Engineer: The site on 50S ribosomal protein L34e, from a Candidatus Bathyarchaeota archaeon, mixes greasy side chains with charged ones. How does a nanobody cover the first kind without stranding the second away from water?

The target is: MMGITIVEYWPKSRFKVPNPVCDLCSTPLTDFPAPVVIHPFDYIMMRFMGNRLVGGYIMRGGLAMCRKCFETVMKELREKGETIIER

The starting nanobody is: EVQLVESGGGLVQPGGSLRLSCAASGRTFGIYAMAWFRQAPGQEREFVAGISPRGNSTLYADSVRGRFTNSRDNSKNTLYLQMNSLRAEDTAVYYCAAEFRLFGPGPFRVGSMDYWGQGTLVTVSS

The two are predicted to dock like this:
């Protein structure tokens, strides 16, 4: 079954904390722009709604990843036949 | 490749407790959603509990909600199932399973799981 996954690359300034970490392994991100992997539904919500649904709740807009985790995730997505859209 | 090994099964009286463990080999544990399934003799394998890759979201079958707790420790590559208030109908072989999944704890289906353990027997009997 094919699905869709969005990939964006975020400069350090787009992260709202001074020392962002990989969402999968918690290692500090050192290479920017850093990959952020996003579910299509969350991508639409991020573009259309921004953060105004969030208050103390944050809809996860994406998973930021270090190079190692990103490489592994991309390999798995391609093996499952996922359509990857890079923005 | 991920290898999964369950442990902690055994014989327990009704009302008792057991804690199952599932050890995962490999450095990729944190990219997998994990689940417990069980299979009683003559029955199909059924979903018991699932947990998101980071452990922040869980899903339970109605039959075990409030009695079983699914958790994970990614630093030890281990998945846990704490089973309390055990009943005779909980008797089954319990399987650990993993599915590559970036988002959410479920749903979990037998046909979608990427890796399976060999199972550990839990018998609830007087």
């Amino acid at each position: 079954m094919m699905g869709i996954t969005i990939v964006e690359y975020w400069p350090k300034s787009r992260f709202k904390v001074p020392n962002p970490v990989c969402d999968l392994c918690s290692t500090p991100l050192t290479d920017f722009p850093a990959p952020v992997v996003i579910h299509p539904f969350d991508y639409i919500m991020m573009r259309f709604m921004g953060n105004r649904l969030v208050g103390g709740y944050i809809m996860r807009g994406g998973l930021a990843m270090c190079r190692k985790c990103f490489e592994t995730v991309m390999k798995e997505l391609r093996e499952k036949g996922e359509t990857i859209i890079e923005r | 490749e991920v290898q999964l090994v369950e442990s902690g099964g055994g014989l327990v009286q009704p009302g008792g407790s057991l804690r199952l463990s599932c050890a995962a080999s490999g450095r990729t544990f944190g990219i997998y959603a994990m689940a417990w399934f069980r299979q009683a003799p003559g029955q199909e394998r059924e979903f018991v509990a699932g947990i998101s890759p980071r452990g922040n979201s869980t899903l339970y079958a109605d039959s075990v909600r409030g009695r079983f707790t699914n958790s994970r420790d990614n630093s030890k590559n281990t998945l846990y199932l704490q089973m309390n208030s055990l009943r005779a109908e909980d008797t089954a072989v319990y399987y650990c399973a993993a599915e590559f999944r970036l988002f959410g704890p479920g749903p979990f289906r037998v046909g979608s799981m990427d890796y399976w353990g060999q199972g550990t027997l839990v018998t609830v009997s007087s």

Analyst: Every structure and outcome here is predicted rather than measured. Numbering is sequential along each chain, not by an antibody scheme. Swaps are always in the binder, and each mutant is compared with the parent sequence, the best design so far.

Engineer: After Pro53 to Arg in CDR2, how well does it bind?

Analyst: About as well as before, by prediction, so the parent sequence stays. Neither version has a reliable pose to interpret.

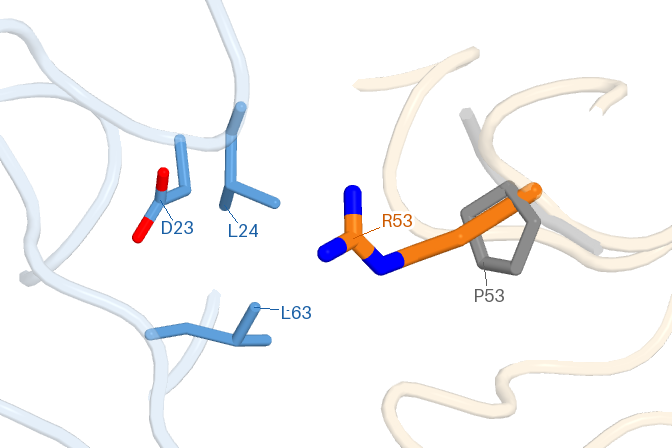
Pro53 to Arg, with the old side chain gray, the new one orange, and target Asp23, Leu24 and Leu63 blue. Throughout, dashed lines are the polar contacts of just the one model drawn; some don't hold up in repeat predictions, and the text doesn't count them.

Engineer: Could Phe103 to Ala in CDR3 weaken the interaction?

Analyst: Yes, it is predicted to. Losing the ring may cost hydrophobic surface, but neither design docks clearly enough to tell.

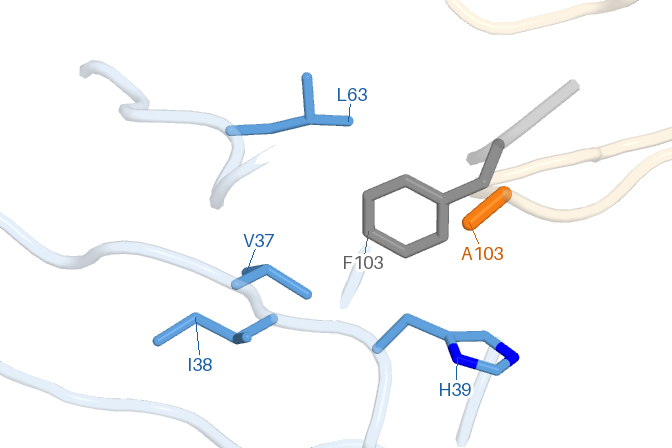
Phe103 to Ala, with target Val37, Ile38, His39 and Leu63.

Engineer: Would Ile31 to Leu in CDR1, with Phe100 to Leu in CDR3, raise or lower binding?

Analyst: Lower it, the prediction says. There is still no dependable pose, so contacts cannot explain why.

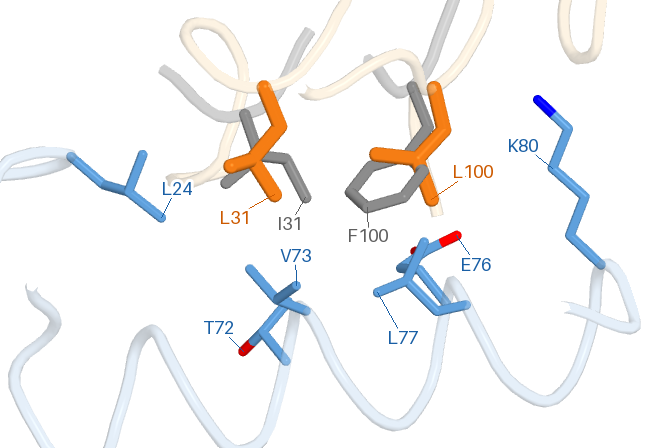
Ile31 to Leu and Phe100 to Leu, with target Leu24, Val73 and Leu77.

Engineer: How does Pro53 to Arg fare alongside Phe103 to Trp?

Analyst: Better in the model, and this mutant becomes the parent sequence. A pose emerges, with Trp103 lying against target strand residues Val37 and Ile38, plus His39, Gly61 and Leu63. Arg53 only grazes target Asp23, Leu24 and Leu63. Since Arg53 alone changes little, the gain probably comes from the broad indole covering a largely nonpolar patch.

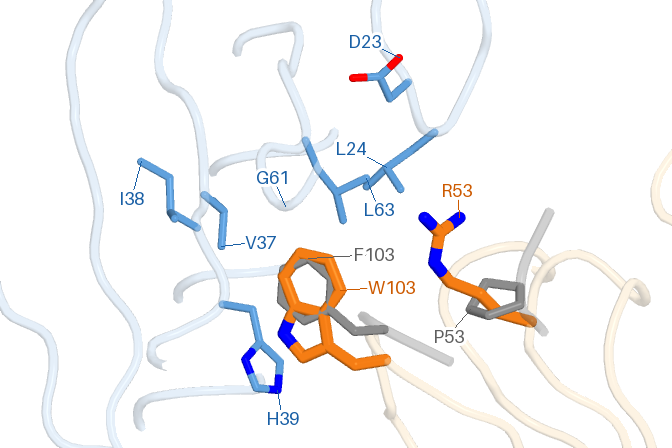
Phe103 to Trp and Pro53 to Arg, with target Leu24, Val37, Ile38, His39 and Leu63.

Engineer: True or false: Trp103 to Leu, Arg109 to Gly and Gly111 to Ser, all in CDR3, weaken binding.

Analyst: True, as predicted, and the pose becomes uncertain. Arg109 and Gly111 have no stable target contacts to lose, so I suspect leucine cannot cover the tryptophan's patch, though the other swaps could reshape the loop.

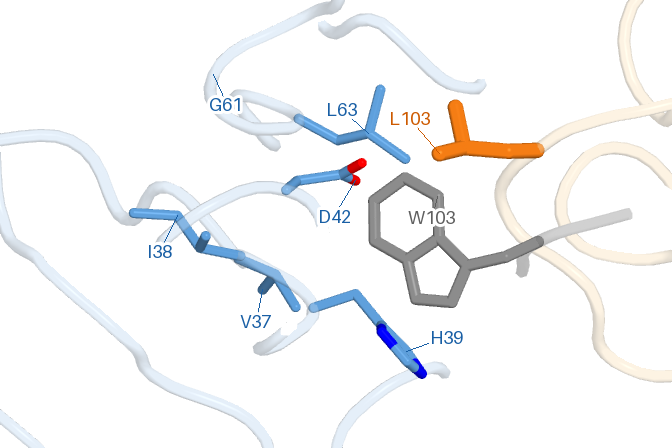
Trp103 to Leu, with target Val37, Ile38, His39 and Leu63.

Engineer: Briefly: Ile31 to Glu, Tyr32 to Gly, Leu102 to Ile, and binding?

Analyst: Predicted binding falls sharply, leaving no clear pose. In the parent sequence, Tyr32 hydrogen-bonds to target Glu76, Ile31 brushes that same acid, and CDR3's Leu102 rests on target Leu63 and Val73. A lost bond, charge repulsion or altered packing could each contribute.

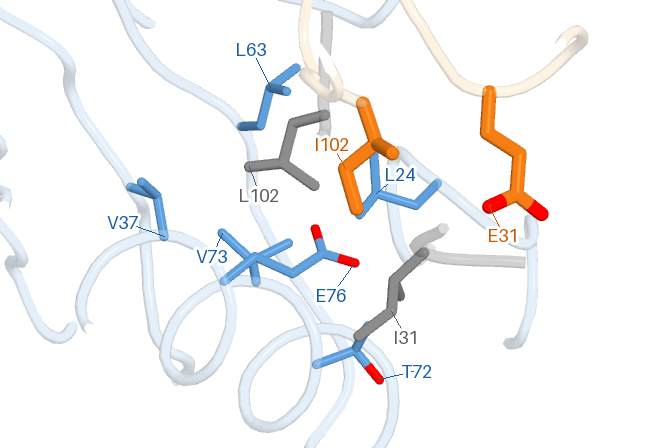
Leu102 to Ile and Ile31 to Glu, with target Leu63, Val73 and Glu76.

Engineer: After Ile31 to Val, Ala33 to Thr and Arg54 to Lys, how well does it bind?

Analyst: Far better, by prediction, and all three swaps carry forward. Where Ile31 only skims the surface, Val31 settles against target Leu24, Cys69 and Thr72. In CDR2, Lys54 hydrogen-bonds to target Ser26, whereas Arg54 has no lasting partner. Position 33 makes no consistent contact either way. Binder Thr28 and Tyr32 also gain contacts with target Thr72, suggesting that CDR1 seats more closely, but no single swap can take the credit.

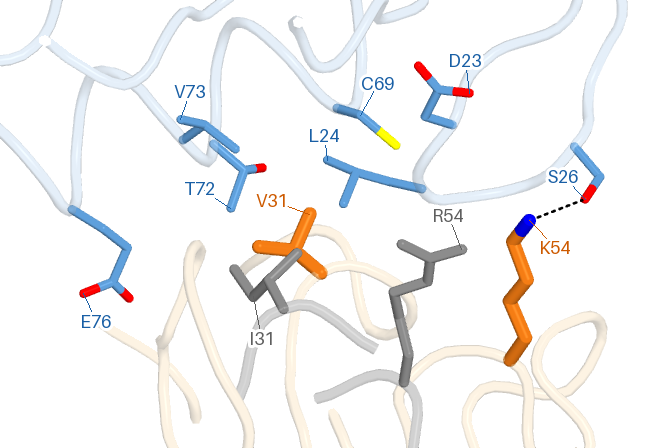
Ile31 to Val and Arg54 to Lys, with target Leu24, Ser26, Cys69 and Thr72.

Engineer: Could Lys54 to Pro weaken the interaction?

Analyst: Yes, weaker binding is expected. The hydrogen bond to target Ser26 disappears and nothing replaces it. Proline has no donor and restricts the backbone, either of which may matter.

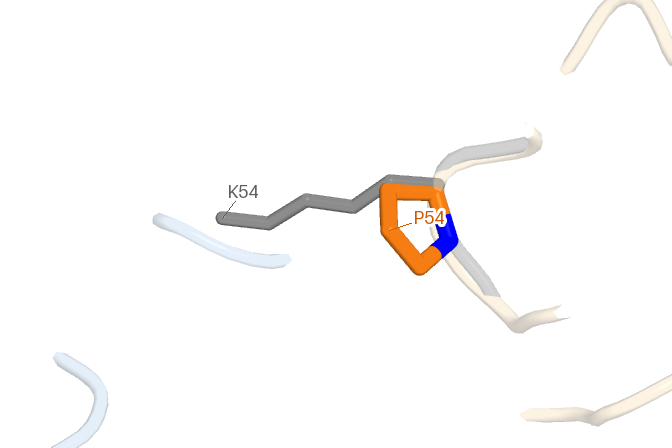
Lys54 to Pro, with the old binder laid onto the new pose and no target residue near enough to draw.

Engineer: Would Tyr32 to Thr with Arg53 to Ala raise or lower binding?

Analyst: Lower it greatly in the model, with no trustworthy pose. Tyr32 lies against target Thr72 and Glu76 and bonds to the latter, while Arg53 merely brushes target Leu24. Threonine's short reach seems the likelier cause.

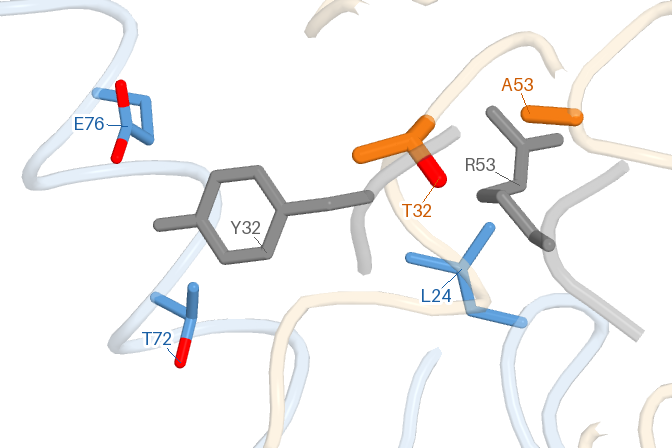
Tyr32 to Thr and Arg53 to Ala, with target Leu24, Thr72 and Glu76.

Engineer: How does the mutant with Gly30 to Phe, Val31 to Met and Arg53 to Ile fare?

Analyst: Far worse, as computed. Phe30 covers target Leu24, Cys25 and Cys69, much more than glycine does. Position 31 trades target Cys69 for Val73, and position 53 still grazes target Leu24. However, binder Arg27 loses its salt bridges to target Glu76 and Glu79, so the added bulk may displace CDR1.

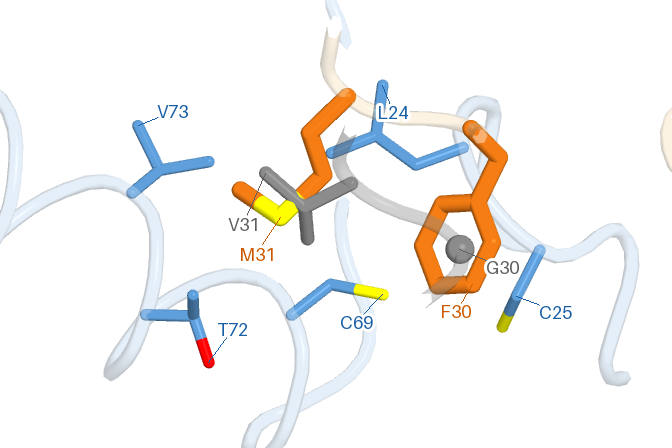
Val31 to Met and Gly30 to Phe, with target Leu24, Cys25, Cys69 and Val73.

Engineer: True or false: Gly30 to Ala, Tyr32 to Ser and Tyr115 to Val weaken binding.

Analyst: True, with a large predicted loss and no settled pose. Tyr32 and CDR3's Tyr115 both press against target Glu76 and hydrogen-bond to it. The shorter replacements probably cannot hold that acid, although their effects are not separated from Ala30's.

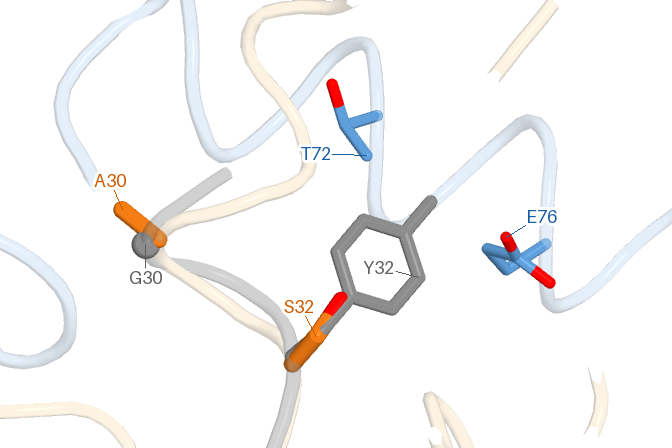
Tyr32 to Ser and Gly30 to Ala, laid onto the earlier design's pose, with target Thr72 and Glu76.

Engineer: Briefly: Val31 to Phe, Phe100 to Val, and binding?

Analyst: The pair impairs predicted binding, and the pose shifts. Position 31 leaves target Cys69 and Thr72 for Val73, Glu76 and Leu77. Position 100 loses target Val73 but gains a backbone hydrogen bond to Lys80. Binder Arg27 gives up both salt bridges and lands near target Lys68, where like charges plausibly repel.

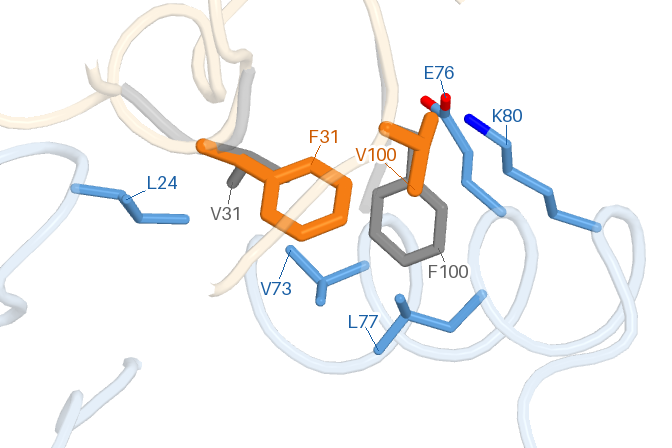
Val31 to Phe and Phe100 to Val, the old binder laid onto the new pose, with target Val73, Glu76, Leu77 and Lys80.

Engineer: After Gly30 to Ser, how well does it bind?

Analyst: Better, by prediction, and Ser30 joins the parent sequence. Glycine hardly reaches target Leu24, whereas serine nestles against target Cys25. A small side chain seems to fill space beside this target loop without crowding CDR1.

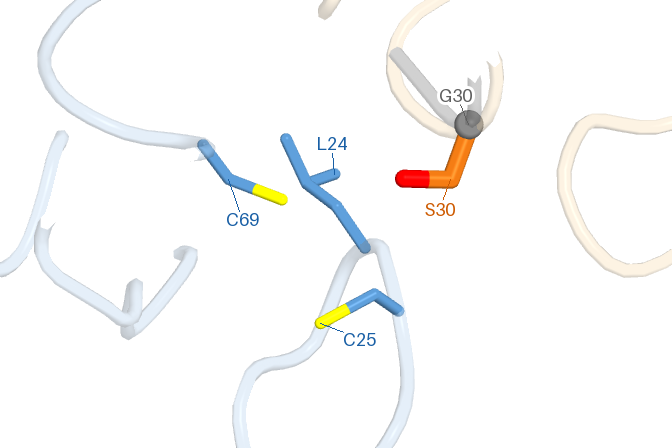
Gly30 to Ser, with target Leu24, Cys25 and Cys69.

Engineer: Could Lys54 to Arg with Trp103 to Phe weaken the interaction?

Analyst: Yes, the modelled interaction weakens. Lys54 now only skims target Asp23, Leu24 and Ser26, while Arg54 forms a salt bridge and a hydrogen bond with Asp23. Phe103 keeps most of the tryptophan's contacts but loses target Gly61. Reduced coverage may outweigh an exposed salt bridge, though arginine could carry its own cost.

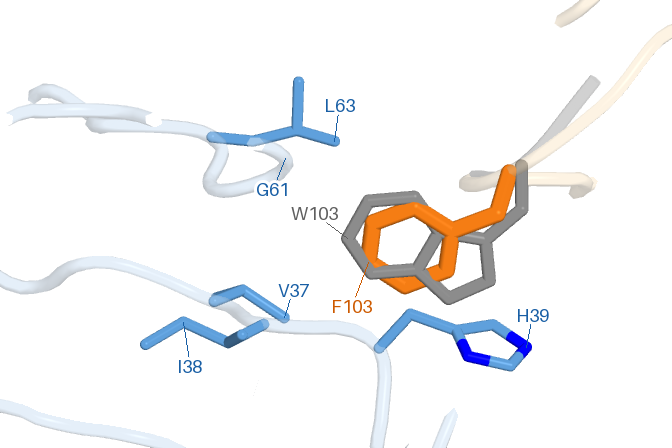
Trp103 to Phe, with target Val37, Ile38, His39, Gly61 and Leu63.

Engineer: Would Val31 to Ile, Pro107 to Glu and Phe108 to Ile raise or lower binding?

Analyst: Lower it steeply, the prediction says. Ile31 keeps valine's contacts and adds target Leu24, but binder Tyr32 loses its packing against target Thr72. CDR3 positions 107 and 108 have no steady contacts before or after. These small changes do not explain so large a drop.

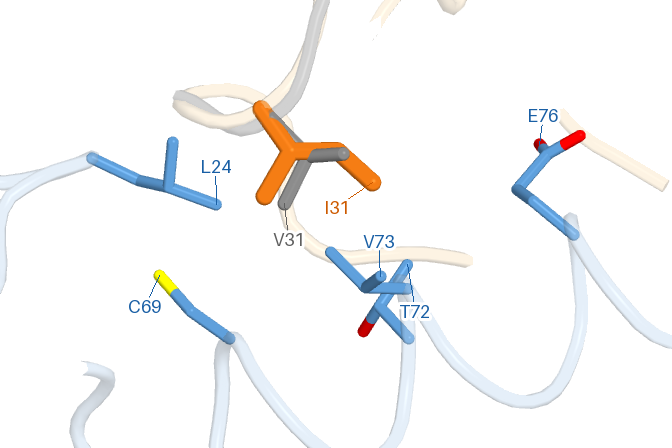
Val31 to Ile, with target Leu24, Cys69, Thr72 and Val73.

Engineer: How does Val31 to Ile fare with Lys54 to Arg?

Analyst: Far worse in the model. Ile31 again adds target Leu24, and Arg54 replaces lysine's glancing contacts with a hydrogen bond to the backbone of target Asp23. The contacts do not account for the loss. Isoleucine's extra carbon may hinder CDR1 seating, but neither swap is tested alone.

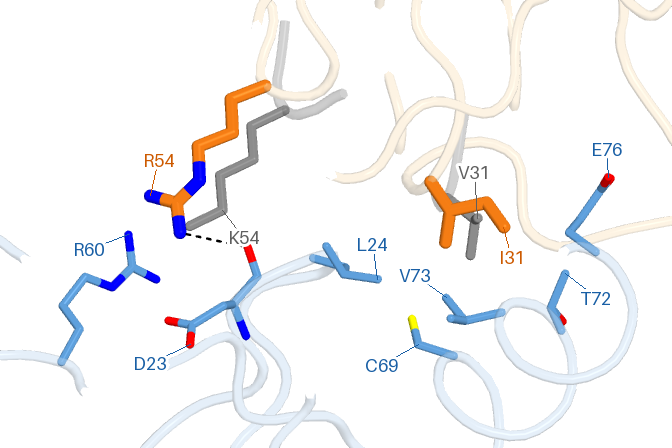
Val31 to Ile and Lys54 to Arg, with target Asp23, Leu24, Cys69 and Thr72.

Engineer: Which design is best overall?

Analyst: The one carrying Ser30, Val31, Thr33, Arg53, Lys54 and Trp103. It is predicted to bind far better than the start, with moderate confidence in its interface.

Its sequence is: EVQLVESGGGLVQPGGSLRLSCAASGRTFSVYTMAWFRQAPGQEREFVAGISRKGNSTLYADSVRGRFTNSRDNSKNTLYLQMNSLRAEDTAVYYCAAEFRLWGPGPFRVGSMDYWGQGTLVTVSS

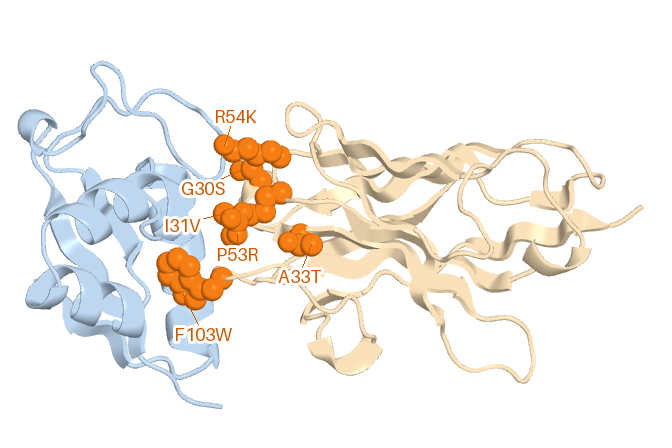
The final complex, with the target pale blue, the binder pale orange, and side chains that differ from the start as orange spheres.

Engineer: What does this target want from a binder?

Analyst: The predictions favor a hydrophobic CDR3, with a broad Trp103 on the patch around target Val37 and Ile38, Leu102 on target Leu63 and Val73, and Phe100 along the target helix. That helix's charges get polar partners. Binder Tyr32 and Tyr115 hydrogen-bond to target Glu76, binder Arg27 pairs with target Glu76 and Glu79, and binder Asp114 pairs with target Lys80.

They also favor small residues in CDR1, serine at 30 and valine at 31, with lysine at 54 in CDR2. Much of this rests on combined swaps, but the things to avoid appear to be bulk at 30 or 31, shortened tyrosines and anything smaller than tryptophan at 103. Extra contacts at one position are a poor guide, especially when a neighbor loses its own.